# Side-chain changes in a minibinder against a bacterial endonuclease

Target, an endonuclease from the Terrabacteria group or one domain of it: MPKNYFERKAKKLKELGDQGLLYKAQNPVSRDPNITKQYRQDMIKRIWKQYGKGNPVFAKKLIKRITSDMQPDHVWELQLGGPDTVKNLKFLDTFTNWHIGVKQIRPQIRDLPTGTKIKIKIDMGG

Starting binder, 92 residues: QFTEFSRSNFGKDENGNLYLLLRMIGYSYDYDDDFDKLFKNEDFQKFAKEFRKDLIKLMKKKGKDVSKLPKPATSWDDFDYYFDIMLELLEQ

Here is the predicted structure of the unmutated complex.
Amino acid sequence: MPKNYFERKAKKLKELGDQGLLYKAQNPVSRDPNITKQYRQDMIKRIWKQYGKGNPVFAKKLIKRITSDMQPDHVWELQLGGPDTVKNLKFLDTFTNWHIGVKQIRPQIRDLPTGTKIKIKIDMGG
Amino acid sequence: QFTEFSRSNFGKDENGNLYLLLRMIGYSYDYDDDFDKLFKNEDFQKFAKEFRKDLIKLMKKKGKDVSKLPKPATSWDDFDYYFDIMLELLEQ
């Protein structure tokens, strides 16, 4: 799990929790897959616009990383009340995205009533 | 092999808010072989230096203060930080 991506994800959720904004969302969460598709395609276009003419090898390396190693991630987790919007998306590495969402958050909220208020504690491990 | 996290790891605060644990776990060695091959077969320092140079050009074009950019990347964590900044600037 990359330290930079874990810290970015966890610290933002901690900030939201400290503001009283995190809660157990209604399950199942509603999600439009076209929003993440649009976000990914728009970034590919921006990379080509910036680097495609002057440094196409560099542009291809950037695109490969965001398509092979990363996913659009809801910075404010949908299962914790986050909006399904392009503004709530950033690229996150696939392993960190899966592990935080599926292995850490989901099992800890599974049995909570909808609307249960939530705060985050961060453990950087040893 | 992997254990799911328990809901009750930290309990509740004085206001009844439930704490969830988010834990940094060890980095997976199954991380993208293409990036690891780049690290082993090419001078990562040359690639990281080129990347940082292009990031500085983009930051200047966007009117951002380059003095806040940390030291040249010497690890995957440093490179991931620079990559994240580049993507954020490209969204603007």
């Amino acid at each position: 799990m990359p330290k930079n991506y874990f810290e970015r994800k966890a610290k933002k959720l901690k900030e939201l929790g400290d503001q009283g904004l995190l809660y157990k969302a209604q399950n199942p969460v509603s999600r439009d897959p076209n929003i993440t598709k649009q976000y990914r395609q728009d970034m590919i276009k921006r990379i080509w616009k910036q680097y495609g003419k002057g440094n196409p090898v560099f542009a291809k390396k950037l695109i490969k990383r965001i398509t092979s190693d990363m996913q659009p991630d809801h910075v404010w987790e949908l299962q914790l009340g986050g909006p399904d919007t392009v503004k709530n998306l950033k690229f996150l590495d696939t392993f960190t995205n899966w592990h935080i969402g599926v292995k850490q958050i989901r099992p800890q909220i599974r049995d909570l009533p909808t609307g249960t208020k939530i705060k985050i504690k961060i453990d950087m491990g040893g | 092999q992997f254990t799911e996290f328990s809901r009750s790891n930290f309990g509740k605060d004085e206001n009844g808010n439930l704490y969830l644990l988010l834990r940094m776990i060890g980095y997976s060695y199954d991380y993208d072989d293409d990036f690891d091959k780049l690290f082993k077969n090419e001078d990562f320092q040359k690639f990281a230096k080129e990347f940082r140079k292009d990031l500085i050009k983009l930051m200047k074009k966007k009117g951002k203060d380059v003095s806040k950019l940390p030291k040249p990347a010497t690890s995957w964590d440093d490179f991931d930080y620079y990559f994240d900044i580049m993507l954020e600037l490209l969204e603007q």

The binder's strand 1 paired with the target strand at K119–D123, while binder helices 2 and 3 lay against a helical surface including target M43, Y51, F58, L62 and R65. All structures and binding effects described here were computed, not measured. Each mutant was built on the working design, the best so far, and replaced it only if predicted to be better. Changes always refer to binder residues.

## D13V+E50Q

D13 formed a salt bridge with target K119, and E50 grazed target N55. The mutant was predicted to bind about as strongly as the starting design, which was retained. V13 made no stable contact, but a new salt bridge between binder E14 and target K121 may have compensated.

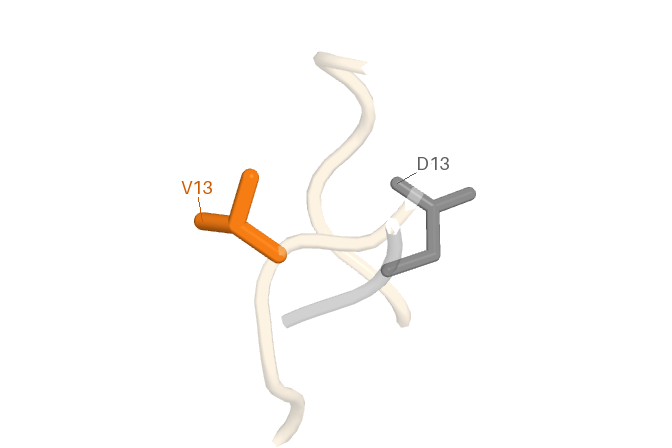
D13V, old binder overlaid on the new pose, with the old side chain gray and the new orange; target residues, blue elsewhere, are too distant to appear. Dashes in these pictures mark polar contacts in a single prediction; the text goes by what most predictions agree on, which may be fewer bonds.

## R7S+M86V

R7 rested on target L112, and M86 on target Y51, F58 and L62. In silico, the pair lowered affinity. S7 only brushed target P107 and Q108, and V86 target Y51 and L62, suggesting that the shorter side chains lacked reach.

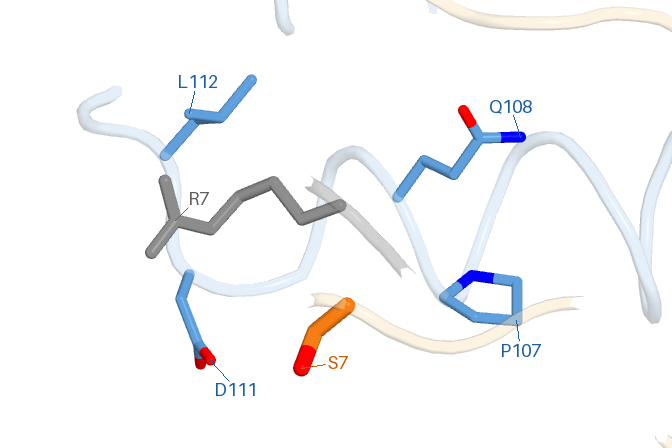
R7S with target P107, Q108, D111 and L112.

## F47A+F79R

F47 lay against target K61, and F79 skimmed target R65. These changes were expected to weaken binding. A47 met target F58, while R79 had no lasting partner. Lost aromatic bulk or repulsion from target R65 could have been responsible.

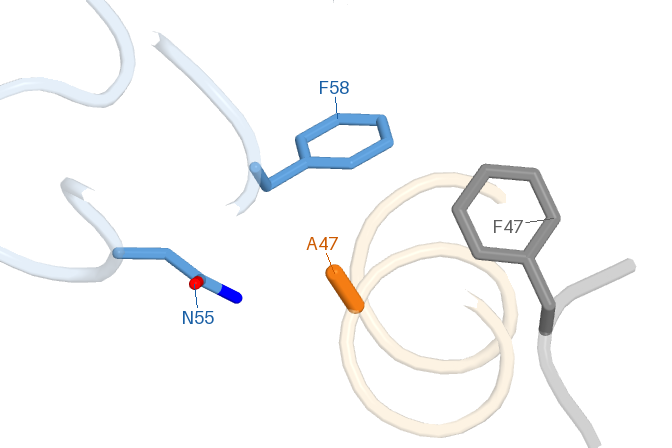
F47A, old binder overlaid on the new pose, with target N55 and F58.

## I25L+F79D

I25 contacted target M1 and H99, and F79 lightly touched target R65. The changes left an equally good predicted binder and were not kept. L25 preserved the packing, and D79 formed a salt bridge with target R65, perhaps offset by the cost of desolvating the charges.

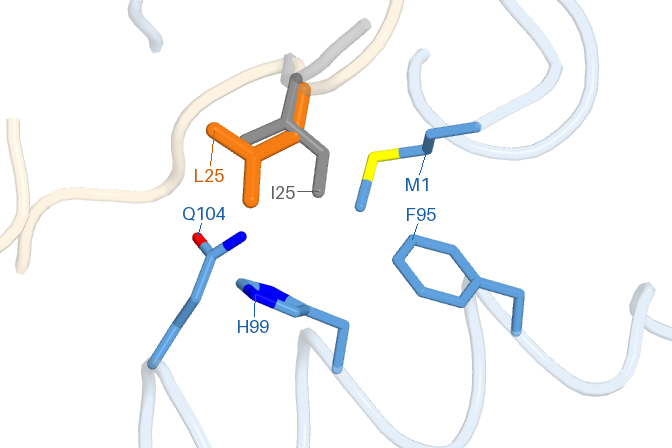
I25L with target M1, F95, H99 and Q104.

## L22I+L38W

L22 sat among target F6, A10, L13, I105 and I120; L38, in helix 1, had no persistent contact. Modelled affinity stayed level with the unchanged working design. I22 traded target A10 and L13 for I100 and kept the strand pairing, apparently an even exchange. W38 remained unengaged.

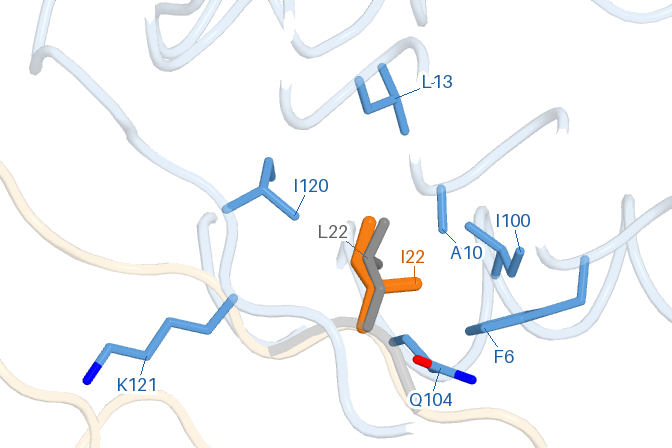
L22I with target F6, A10, L13, I100 and I120.

## Y19W+F51I

Y19 lay across target K119 and K121, and F51 against target F58 and L62. The mutant was predicted to bind far less strongly. It could not be placed reliably on the target, so contacts offered no explanation.

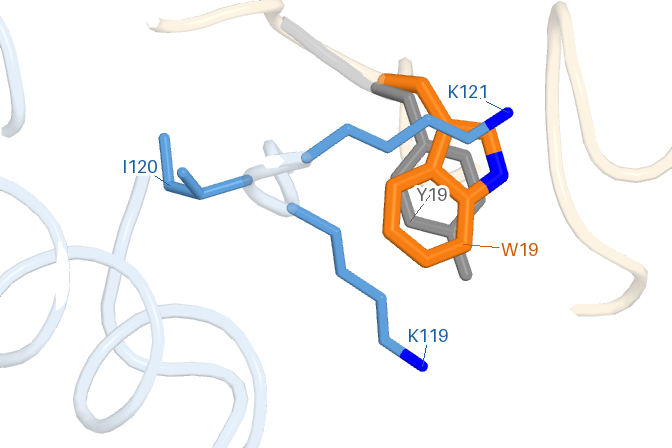
Y19W with target K119, I120 and K121.

## L18M+L87A

L18 touched target L112, and L87 target M43, I66 and F91. In silico, affinity hardly moved, and the working design stood. M18 added target T116, whereas A87 scarcely reached target M43. New packing by binder L90 and E91 may have helped balance the loss.

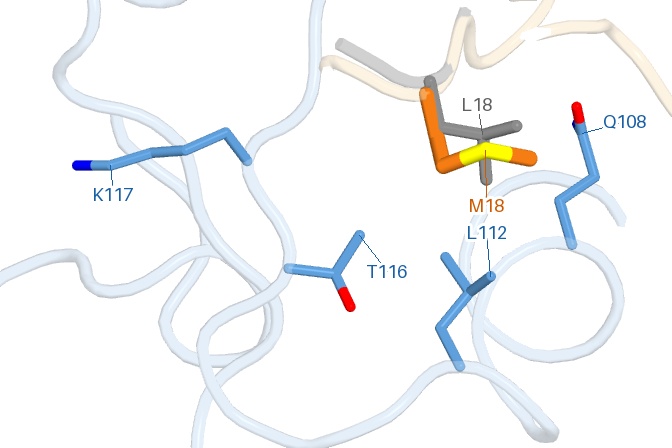
L18M with target Q108, L112, T116 and K117.

## M24H+D54Y

M24, just past strand 1, contacted target M1, K3, F6 and M124; D54, in helix 2, contacted target Y51 and F58. The pair was expected to improve binding and entered the working design. Both residues retained that packing and added hydrogen bonds, H24 to the backbone of target M1 and Y54 to target N55. Rings with polar groups plausibly suited both sites, although neither change was tested alone.

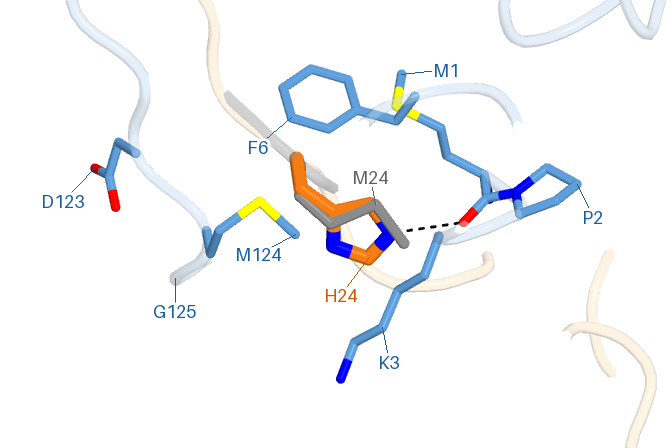
M24H with target M1, K3, F6, D123 and M124.

## F51Y+K61R+D84A

Binder F51 touched target F58 and L62, binder K61 grazed target Q50, and D84 formed a salt bridge with target R8. The changes left a much weaker predicted binder. The new tyrosine lost target L62, R61 stayed peripheral, and A84 lost target R8. Removal of the salt bridge likely contributed.

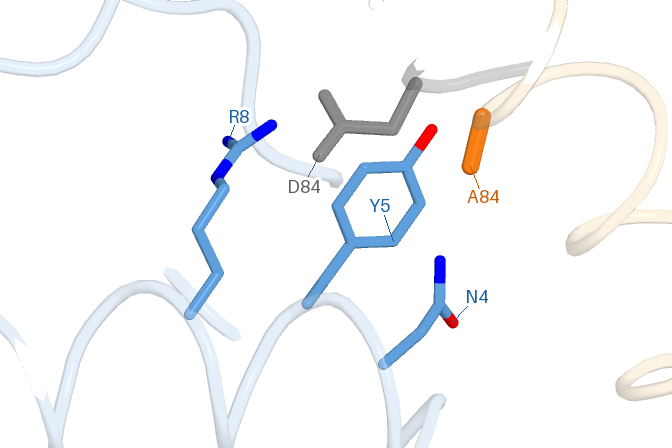
D84A with target N4, Y5 and R8.

## L18P+L87M

L18 rested on target L112, and L87 on target M43, I66 and F91. Relative to the working design, computed affinity rose, and both changes were kept. P18 added target T116 and retained the backbone hydrogen bond to target K119; M87 packed against target M43 alone. Proline may have stiffened the loop entering strand 1, though its effect was not isolated.

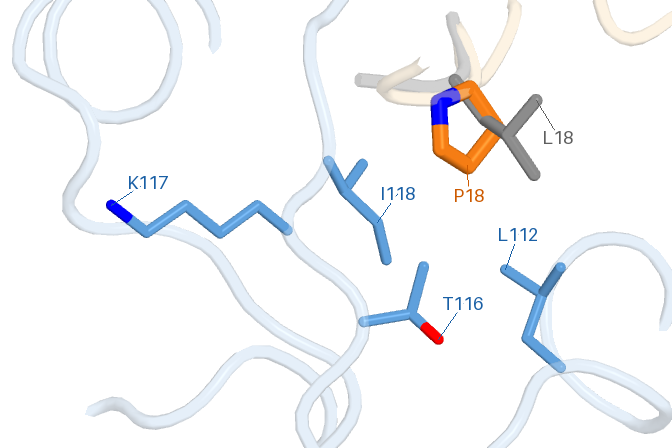
L18P with target L112, T116, K117 and I118.

## F5Y+R7S+E50D

F5 contacted target Q104 and Q108, and R7 now only brushed the latter. E50 touched target F58 and formed a salt bridge with target K61. The mutant was predicted to bind less strongly. The tyrosine kept its partners and S7 met target L112, but D50 disengaged, a possible cause of the decline.

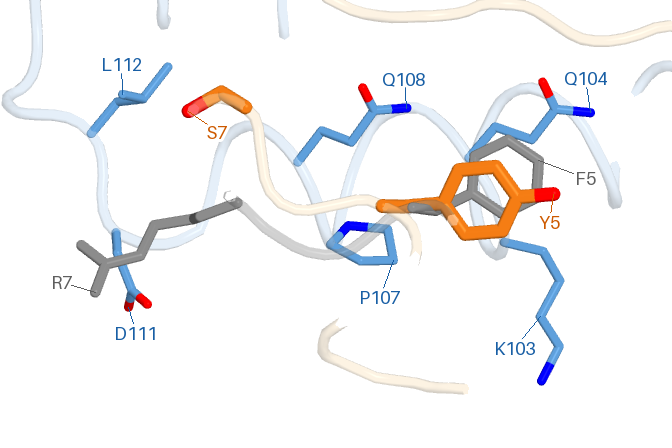
F5Y and R7S with target Q104, Q108, D111 and L112.

## K61Y+M86I

Binder K61 skimmed target Q50, and M86 lay against target Y51, F58 and L62. In silico, affinity fell sharply. Y61 found no stable partner, and I86 lost target L62. Like valine earlier, β-branched isoleucine may have fitted this helical position poorly.

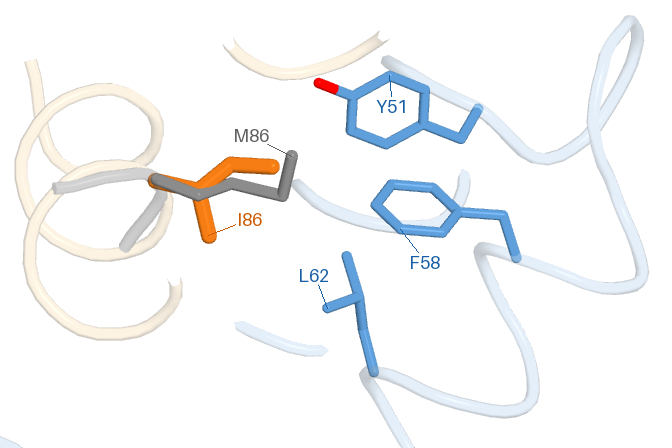
M86I with target Y51, F58 and L62.

## L21G+E50D+F51L

L21 touched target K121 and hydrogen-bonded through its backbone to target Q108. E50 contacted target F58 and K61, and F51 target F58 and L62. The combination was expected to improve binding and was carried forward. G21 kept the hydrogen bond, while D50 and L51 touched only target F58. Binder R7 gained a hydrogen bond to target Q108 and packing against Q108 and L112, perhaps because glycine made room; individual contributions remained unresolved.

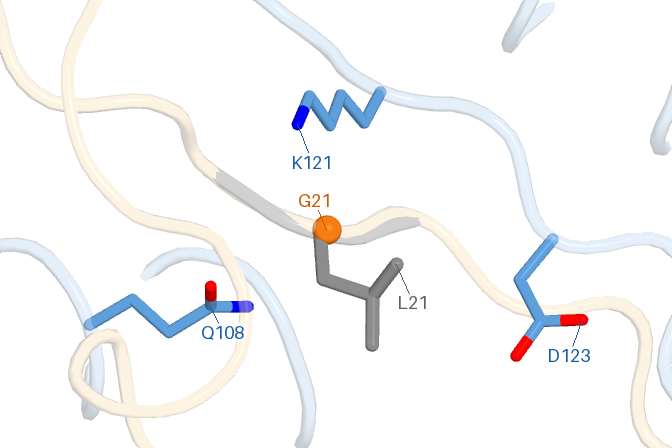
L21G with target Q108, K121 and D123.

## F83H+L90E

F83 nestled among target L62, R65, I66 and M70, and L90 lay against target M43 and Q50. The changes left a far weaker binder in the model. The pose shifted, with H83 moving to target M43 and E90 forming a salt bridge with target R46. Polar replacements apparently could not anchor helix 3 on this largely hydrophobic surface.

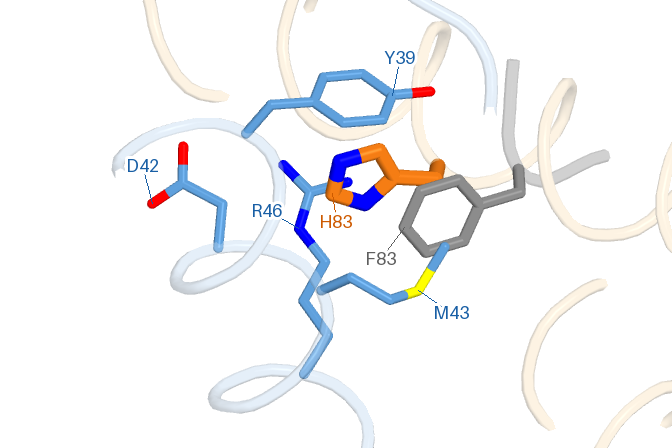
F83H, old binder overlaid on the new pose, with target Y39, D42, M43 and R46.

## G21D+K61F

The G21 backbone bonded to target Q108, and binder K61 grazed target Q50. Against the working design, predicted affinity dropped steeply. D21 kept its bond and F61 made no lasting contact, but binder R7 lost its salt bridge to target D111, and binder F10 its hydrogen bond to target K121. Aspartate may have disturbed that loop.

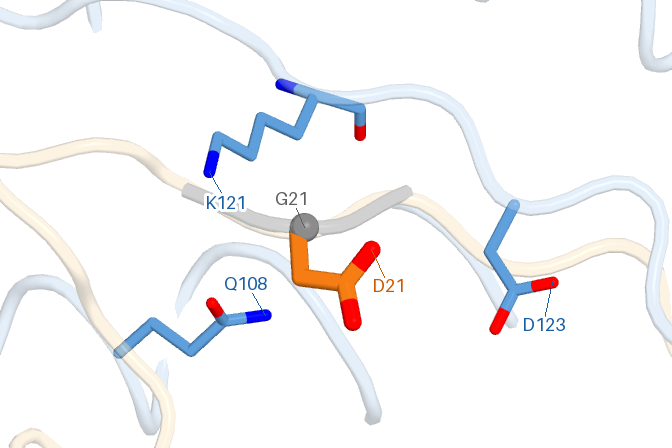
G21D with target Q108, K121 and D123.

## R7S+S75I+Y81L

R7 engaged target Q108, D111 and L112, S75 had no stable partner, and Y81 brushed target N4. The mutant was predicted to bind much less strongly. S7 lost the salt bridge and hydrogen bond, whereas I75 and L81 resembled their predecessors in contacts, making arginine's removal the likeliest cause.

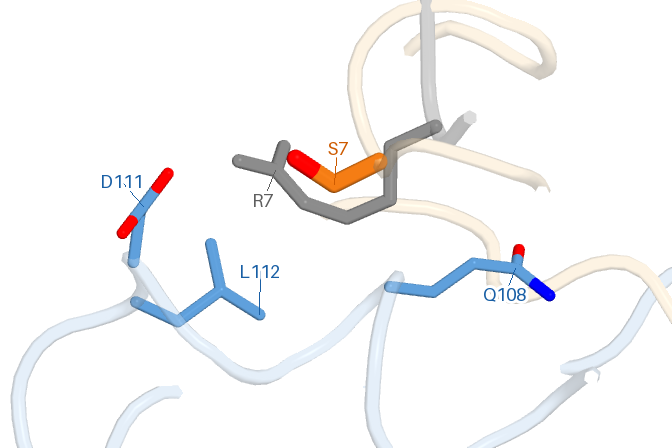
R7S with target Q108, D111 and L112.

## L18P+L21G+M24H+E50D+F51L+D54Y+L87M

The best design carried these seven changes. Its interface was modelled with confidence, and it was predicted to bind far better than the start.

Final sequence: QFTEFSRSNFGKDENGNPYLGLRHIGYSYDYDDDFDKLFKNEDFQKFAKDLRKYLIKLMKKKGKDVSKLPKPATSWDDFDYYFDIMMELLEQ

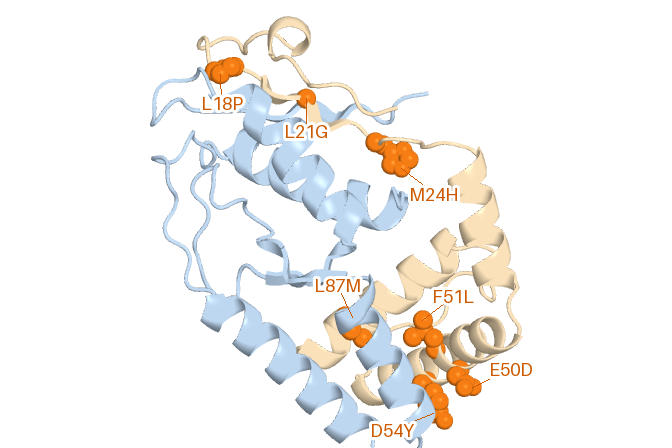
The final complex, target pale blue and binder pale orange, with changed side chains as orange spheres.

## What the predictions favored

Along target K119–D123, the predictions favored backbone pairing supported by aliphatic side chains at binder positions 20 and 22. Around the strand, they favored P18, G21 and H24, with R7 reaching target Q108 and D111. On the helical surface, the preferred binder combined hydrophobic F47, L51, F83, M86, M87 and L90 with hydrogen-bonding Y54, while acidic D80 and D84 faced target R65 and R8.

Predicted losses argued against serine at binder position 7, aspartate at 21, β-branching at 86, polar residues at 83 and 90, and alanine at 47 or 84. Isoleucine or tyrosine at 51 and every replacement of binder K61 also accompanied large predicted losses, the latter unexplained by its slight contact. Because every mutant combined changes, these single-position preferences remained inferences.